The target is a bacterial acylphosphatase, a small enzyme that hydrolyzes acyl phosphates.

Target sequence: MKEKESIRKHILVSGRVQGVGFRYRTYYLAQNLGLTGWVQNLDDGRVEMELQGDEADMNQLFRRLEQNSFIDITDCVVKQIPTERESSFHVR

The site centers on a target helix carrying R23, Y24, R25, Y27 and Y28, which mixes aromatic rings with positive charges. Around it lie the target's G19 to G21 loop, R64 on another helix, and F70 in a further loop. The binder is a helical minibinder of 85 residues that meets this surface with its first two helices.

Starting binder sequence: SKELEESREEIEEMESVVRLAKDDPEEFKNIYRQIKGFVKKYKRILKKLPKSEETEELKKALDYTYKEAKKILKKARRELRRRRQ

Modelled complex:
């Protein structure tokens, strides 16, 4: 392949992921990795996010989140979705 | 070194998370508790880690992280007190 291609993923994260700084750590990591999108808490205890950018950077983001001793990711539901024109990452 | 570089990134993340969560009081309180536990954990590790040539670089990185995390904890504690007034 010649050049990197941006992709977008919708991700639902289960585990000990609310009230442990997950959203703000995701924001920090996304900013540093050049990923755009958003993250929010759901009423069912999961975290919902969309990430856009290089897939390798998304994998690194999750590796870093999993290294945190207060976060415990037990399951992810991932779906690739169409990309969007977007220049930033938001905590909702 | 690689260990020290990783420590600097960890501290930068911690500082950013504290800054970003300032306007989220419930989450900020939880982040404060996390940092407090982190500092306590690092103090224990440093106390137990033998001083040797093999552990020298690791011990330097851990000592840096501990000291910087303590500074961040002080700042977070002051912020938590202001919110309650």
């Amino acid at each position: 392949m010649k050049e990197k291609e941006s992709i977008r993923k919708h991700i639902l994260v289960s585990g000990r992921v609310q009230g442990v700084g997950f959203r703000y750590r995701t924001y920090y990591l996304a900013q540093n990795l050049g990923l755009t999108g958003w993250v929010q808490n759901l009423d069912d205890g999961r975290v919902e996010m969309e990430l856009q950018g290089d897939e390798a950077d998304m994998n690194q983001l999750f590796r870093r989140l999993e290294q945190n001793s207060f976060i415990d990711i037990t399951d992810c539901v991932v779906k690739q979705i169409p990309t969007e024109r977007e220049s930033s990452f938001h905590v909702r | 070194s690689k260990e020290l570089e990783e420590s600097r990134e960890e501290i930068e993340e911690m500082e950013s998370v504290v800054r970003l969560a300032k306007d989220d009081p419930e989450e900020f309180k939880n982040i404060y508790r996390q940092i407090k536990g982190f500092v306590k954990k690092y103090k224990r590790i440093l106390k137990k880690l033998p001083k040797s040539e093999e552990t020298e670089e690791l011990k330097k990185a851990l000592d840096y992280t501990y000291k910087e995390a303590k500074k961040i904890l002080k700042k977070a504690r002051r912020e938590l007190r202001r919110r309650r007034q």

All structures and outcomes are computed rather than measured, with each mutation's effect inferred from a predicted interface. Every variant is built on and compared with the parent, the best binder so far.

The binder is first changed by L to R at position 20, and a large impairment of binding is predicted. In helix 1, L20 lies against target Y24 and Y27; with arginine, no reliable complex emerges. A charged group probably suits these rings less well than a compact hydrocarbon does.

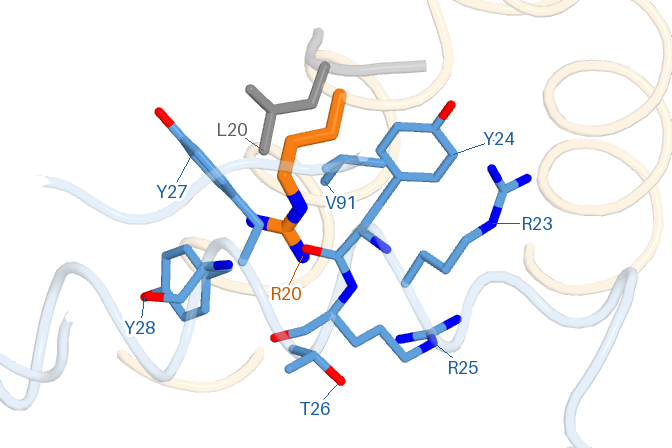
L to R at position 20, overlaid on the parent's pose, with the old side chain gray, the new one orange, and target residues including Y24, Y27 and Y28 blue. Here and below, any dashes link polar atoms that lie close in one sampled model; the text goes by what most predictions agree on, which may be fewer bonds.

Computed for V to R at position 17 with A to M at position 21: much weaker binding. Both original helix 1 residues touch target Y24, and V17 also meets target R25. The variant's placement is uncertain, so charge repulsion and crowding are only candidate explanations.

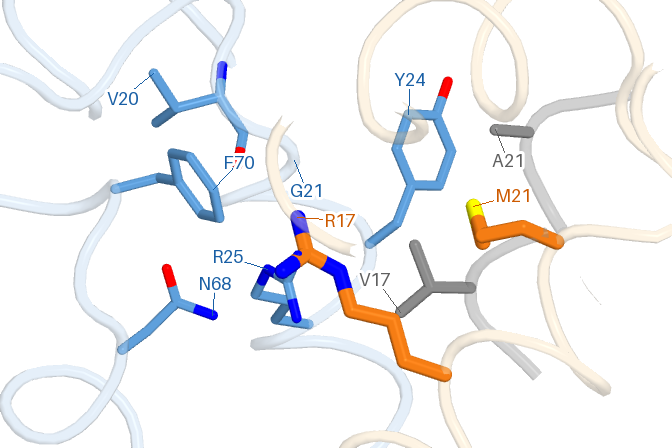
V to R at position 17 and A to M at position 21, overlaid on the parent's pose near target Y24 and R25.

Modeling suggests that E to W at position 9 with E to M at position 27 greatly loosens binding. Binder E9 only grazes the target, whereas E27 in helix 2 forms a salt bridge with target R23 and a hydrogen bond to the target G21 backbone. The variant has no dependable pose. Methionine cannot replace those polar contacts, though the tryptophan may also contribute.

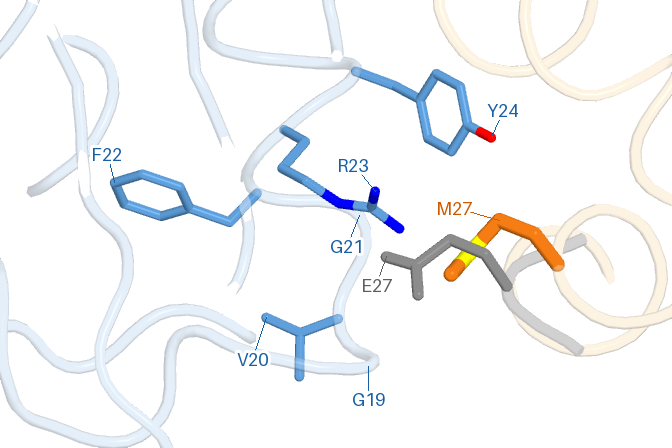
E to M at position 27, with target G21, R23 and Y24.

Grafting V to L at position 17 and G to V at position 37 onto the parent improves its predicted grip. L17 keeps the contacts with target Y24 and R25, while V37 in helix 2 reaches target F70, where glycine had no steady partner. Binder L20 gains target Y28, though binder E27 and I31 lose their packing against target G19 and G21, respectively. Added nonpolar surface at either position may explain the gain. Both mutations carry forward.

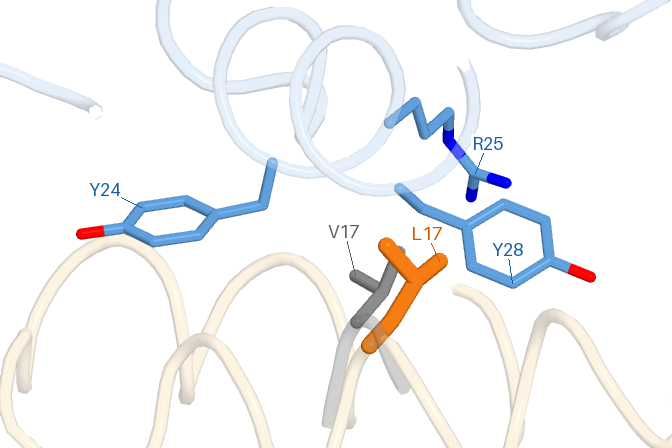
V to L at position 17, with target Y24, R25 and Y28.

The variant with L to W at position 20 and E to W at position 27 is classed as strongly reducing predicted affinity. The parent's L20 rests on target Y27 and Y28, and its E27 pairs with target R23. The variant cannot be placed reliably, perhaps owing to the bulky rings, the missing acid or both.

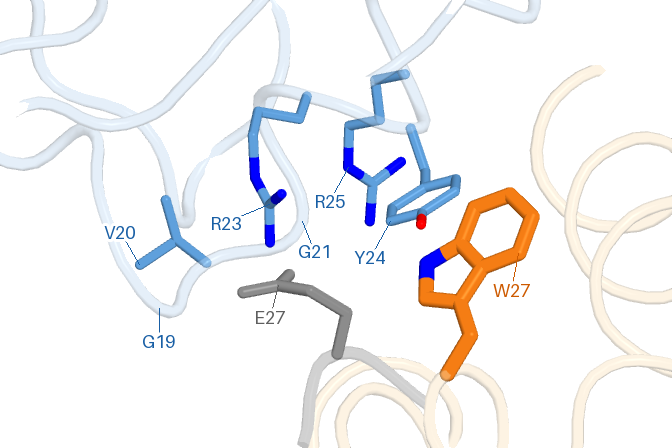
E to W at position 27, overlaid on the parent's pose near target G21, R23 and Y24.

The binder is changed by E to R at position 27 alone, and severe impairment follows in the prediction. No trustworthy arrangement is found. An acid that engaged target R23 and the G21 backbone becomes a cation, which probably repels that arginine.

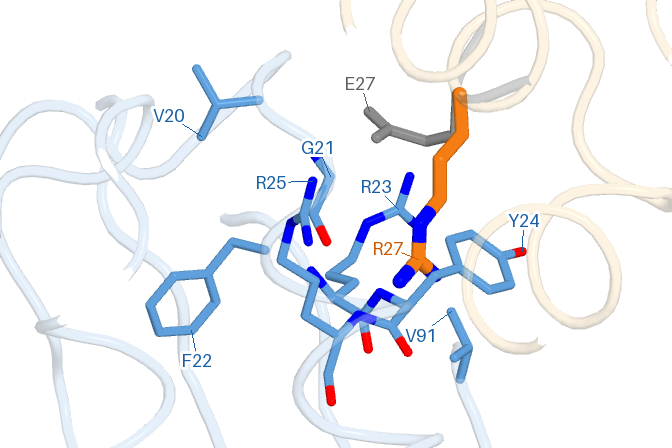
E to R at position 27, overlaid on the parent's pose near target G21 and R23.

Computed for E to Q at position 13 with I to R at position 31: far weaker binding, with no settled pose. Binder E13 in helix 1 forms salt bridges with target R25 and R64, while I31 in helix 2 just brushes target Y24. Each mutation makes the binder more positive, plausibly a poor match for this basic site.

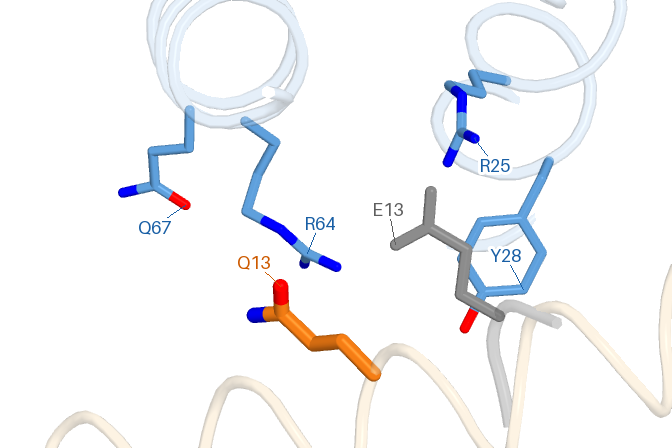
E to Q at position 13, overlaid on the parent's pose near target R25, Y28 and R64.

The model suggests that E to F at position 9 with L to P at position 17 sharply loosens binding. Binder E9 is peripheral, but L17 sits against target Y24 and R25. Proline could distort helix 1 there, although the uncertain complex and the paired mutations leave the cause open.

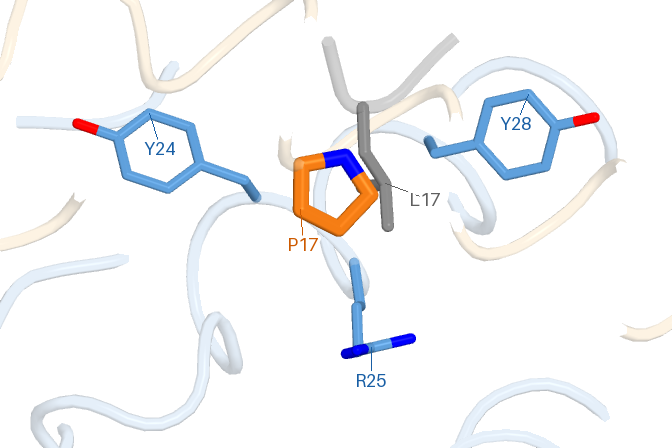
L to P at position 17, with target Y24, R25 and Y28.

Grafting S to Y at position 16 onto the parent greatly loosens its predicted grip. The helix 1 serine touches target Y28, and tyrosine reaches target Y27 as well. However, binder L20 loses target Y28 and binder A21 loses target Y24, suggesting that the large ring disrupts its neighbors' packing.

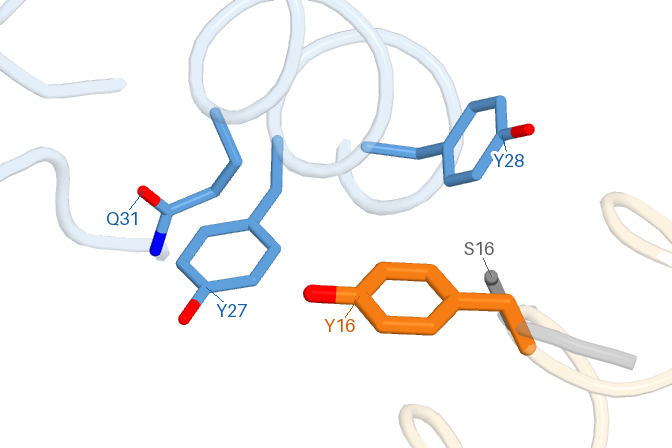
S to Y at position 16, with target Y27, Y28 and Q31.

The mutation E to N at position 13 is classed as affinity-reducing in the model. The shorter, neutral asparagine stays against target Y28 but gives up the salt bridges to target R25 and R64. Binder E10 and E9, respectively, pick up those arginines, which may cushion the loss.

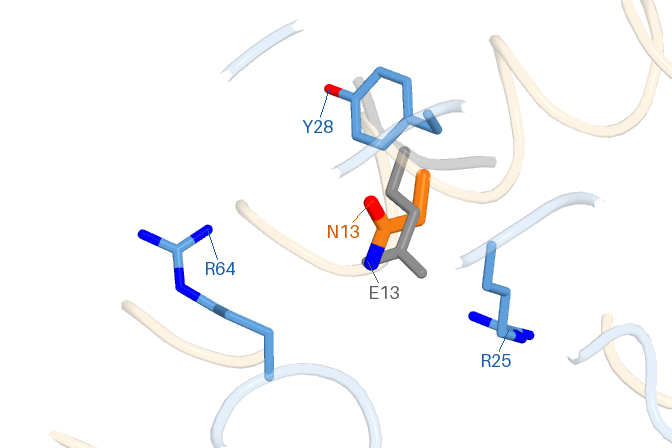
E to N at position 13, with target R25, Y28 and R64.

The binder is changed by S to A at position 16, and enhanced binding is predicted. Either residue touches target Y28, so the contacts alone do not explain it. Alanine favors helices and may offer the ring a better small, nonpolar surface. This variant becomes the parent.

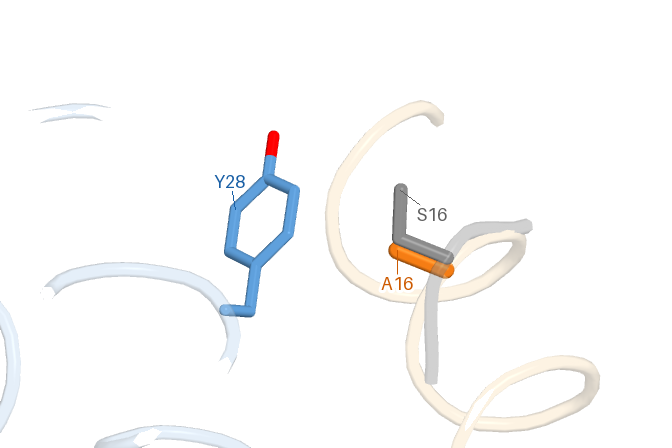
S to A at position 16, with target Y28.

Computed for E to V at position 12 with E to K at position 13: much weaker binding. Binder position 12 only skims target Y28 before and after. K13 loses the salt bridges to target R25 and R64 and puts a positive charge near the latter, making it the likelier cause, though it is not tested alone.

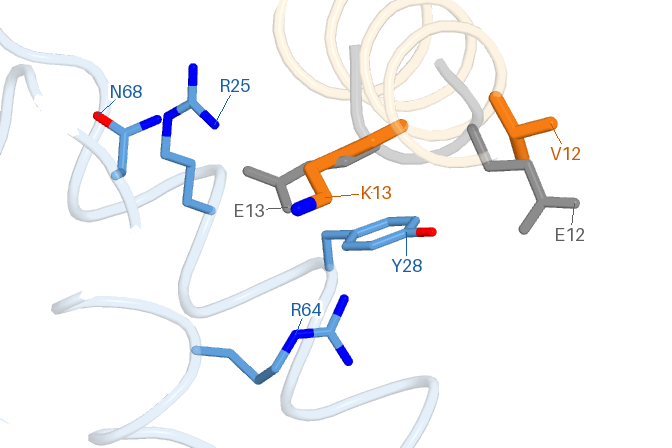
E to V at position 12 and E to K at position 13, with target R25, Y28 and R64.

The modeled complex suggests that V to L at position 37 leaves binding about the same. Leucine meets target F70 as valine does, and its extra carbon apparently adds little. The parent keeps valine.

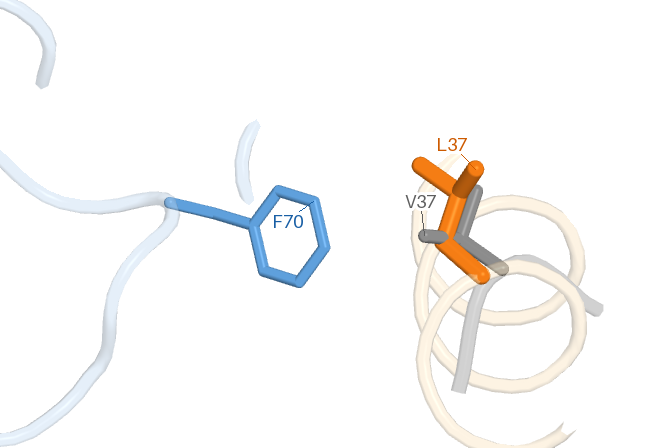
V to L at position 37, with target F70.

Grafting A to G at position 16 and F to L at position 38 onto the parent greatly improves its predicted grip. G16 retains only a glancing contact with target Y28. In helix 2, L38 settles against target F70, whereas phenylalanine had no consistent contact, and binder I31 now rests on target Y24. The smaller residues may let the helices seat better, but their contributions cannot be separated. Both carry forward.

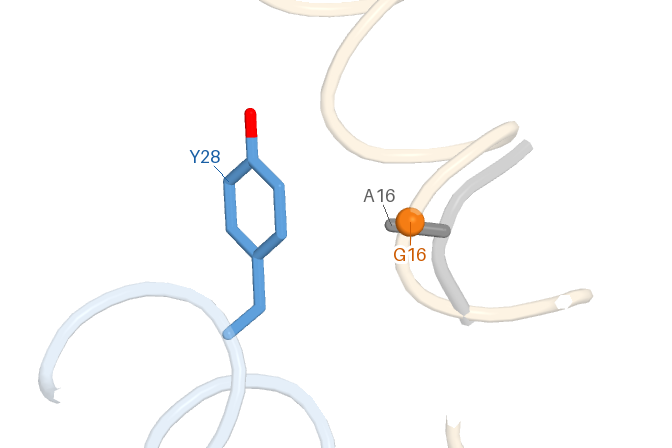
A to G at position 16, with target Y28.

The mutation E to Q at position 27 is classed as strongly reducing computed affinity. Glutamine lies against target R23 and Y24, but the salt bridge to R23 and the hydrogen bond to the target G21 backbone disappear. Since size hardly changes, the carboxylate itself appears to matter.

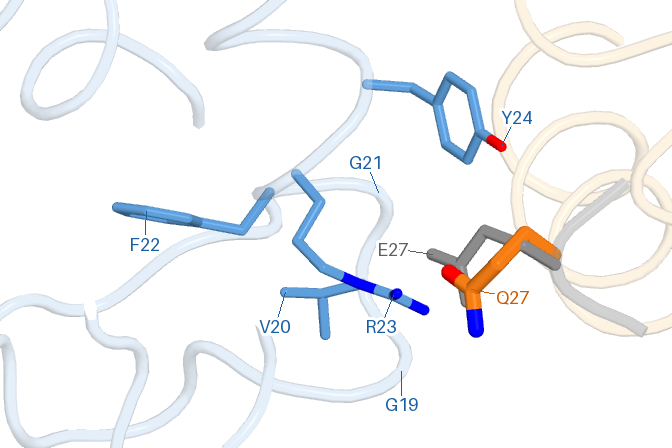
E to Q at position 27, with target G21, R23 and Y24.

The binder is changed by L to I at position 20 and V to R at position 37, and impairment is predicted. I20 adds target Y24 to the existing Y27 and Y28 contacts, and R37 still touches target F70. Binder I31 gains target G21, while binder E13 stops packing against target R25. The contacts give no clear explanation; isoleucine's branching or arginine's charge could be responsible.

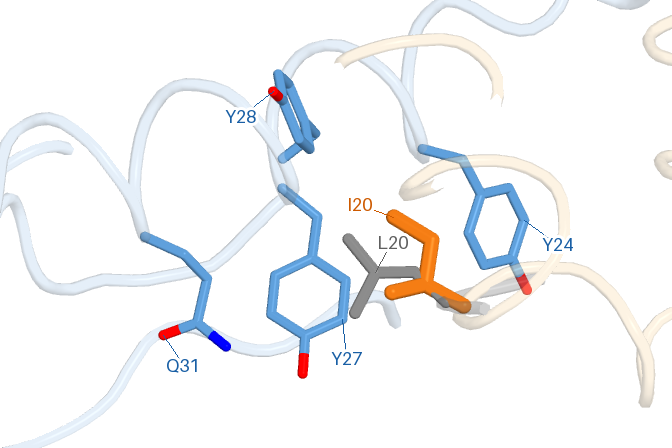
L to I at position 20, with target Y24, Y27 and Y28.

Computed for L to F at position 17: far weaker binding. Phenylalanine keeps the contacts with target Y24 and R25, and binder Q34 gains packing against target V20, but binder I31 loses target Y24. The ring may be too bulky for a space that accommodates valine or leucine.

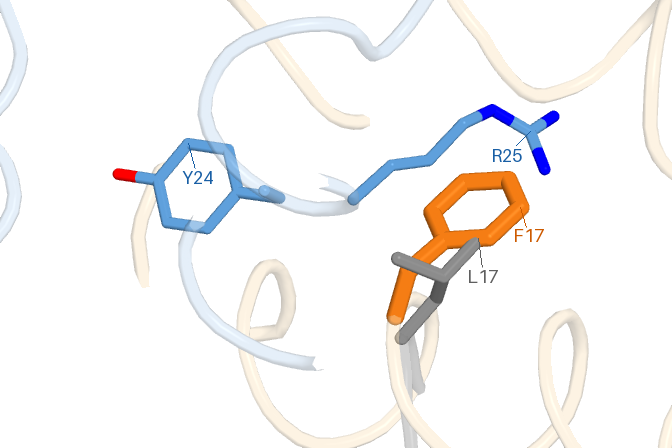
L to F at position 17, with target Y24 and R25.

The best design overall carries S to G at position 16, V to L at position 17, G to V at position 37 and F to L at position 38. Its interface is modeled with confidence, and it is predicted to bind far better than the start.

Final binder sequence: SKELEESREEIEEMEGLVRLAKDDPEEFKNIYRQIKVLVKKYKRILKKLPKSEETEELKKALDYTYKEAKKILKKARRELRRRRQ

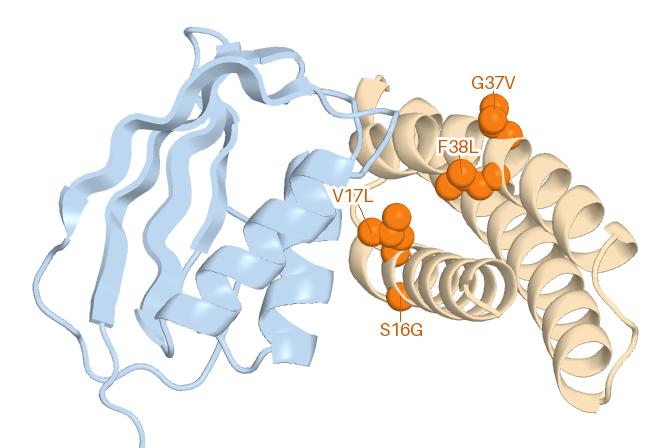
The whole final complex, with the target pale blue, the binder pale orange and the side chains that differ from the start as orange spheres.

Against this target, the predictions favor a nonpolar core flanked by glutamates. Binder E13 pairs with target R25 and R64, and binder E27 engages target R23 and the G21 backbone; even a neutral amide fares worse at either position. Between them, the favored binder has leucines at 17 and 20 against the target's tyrosines, and very small residues at 16 and 21. Aliphatic side chains at binder positions 37 and 38 cover target F70, with valine and leucine about equal at 37, though the gains at these positions come only in paired mutations. Binder D24 and Q34 supply hydrogen bonds whose importance is untested.

The predictions argue against removing or reversing the charge at binder positions 13 and 27, adding positive charge near this arginine-rich site, and placing aromatic rings at 16 or 17. Proline within helix 1 is probably also best avoided.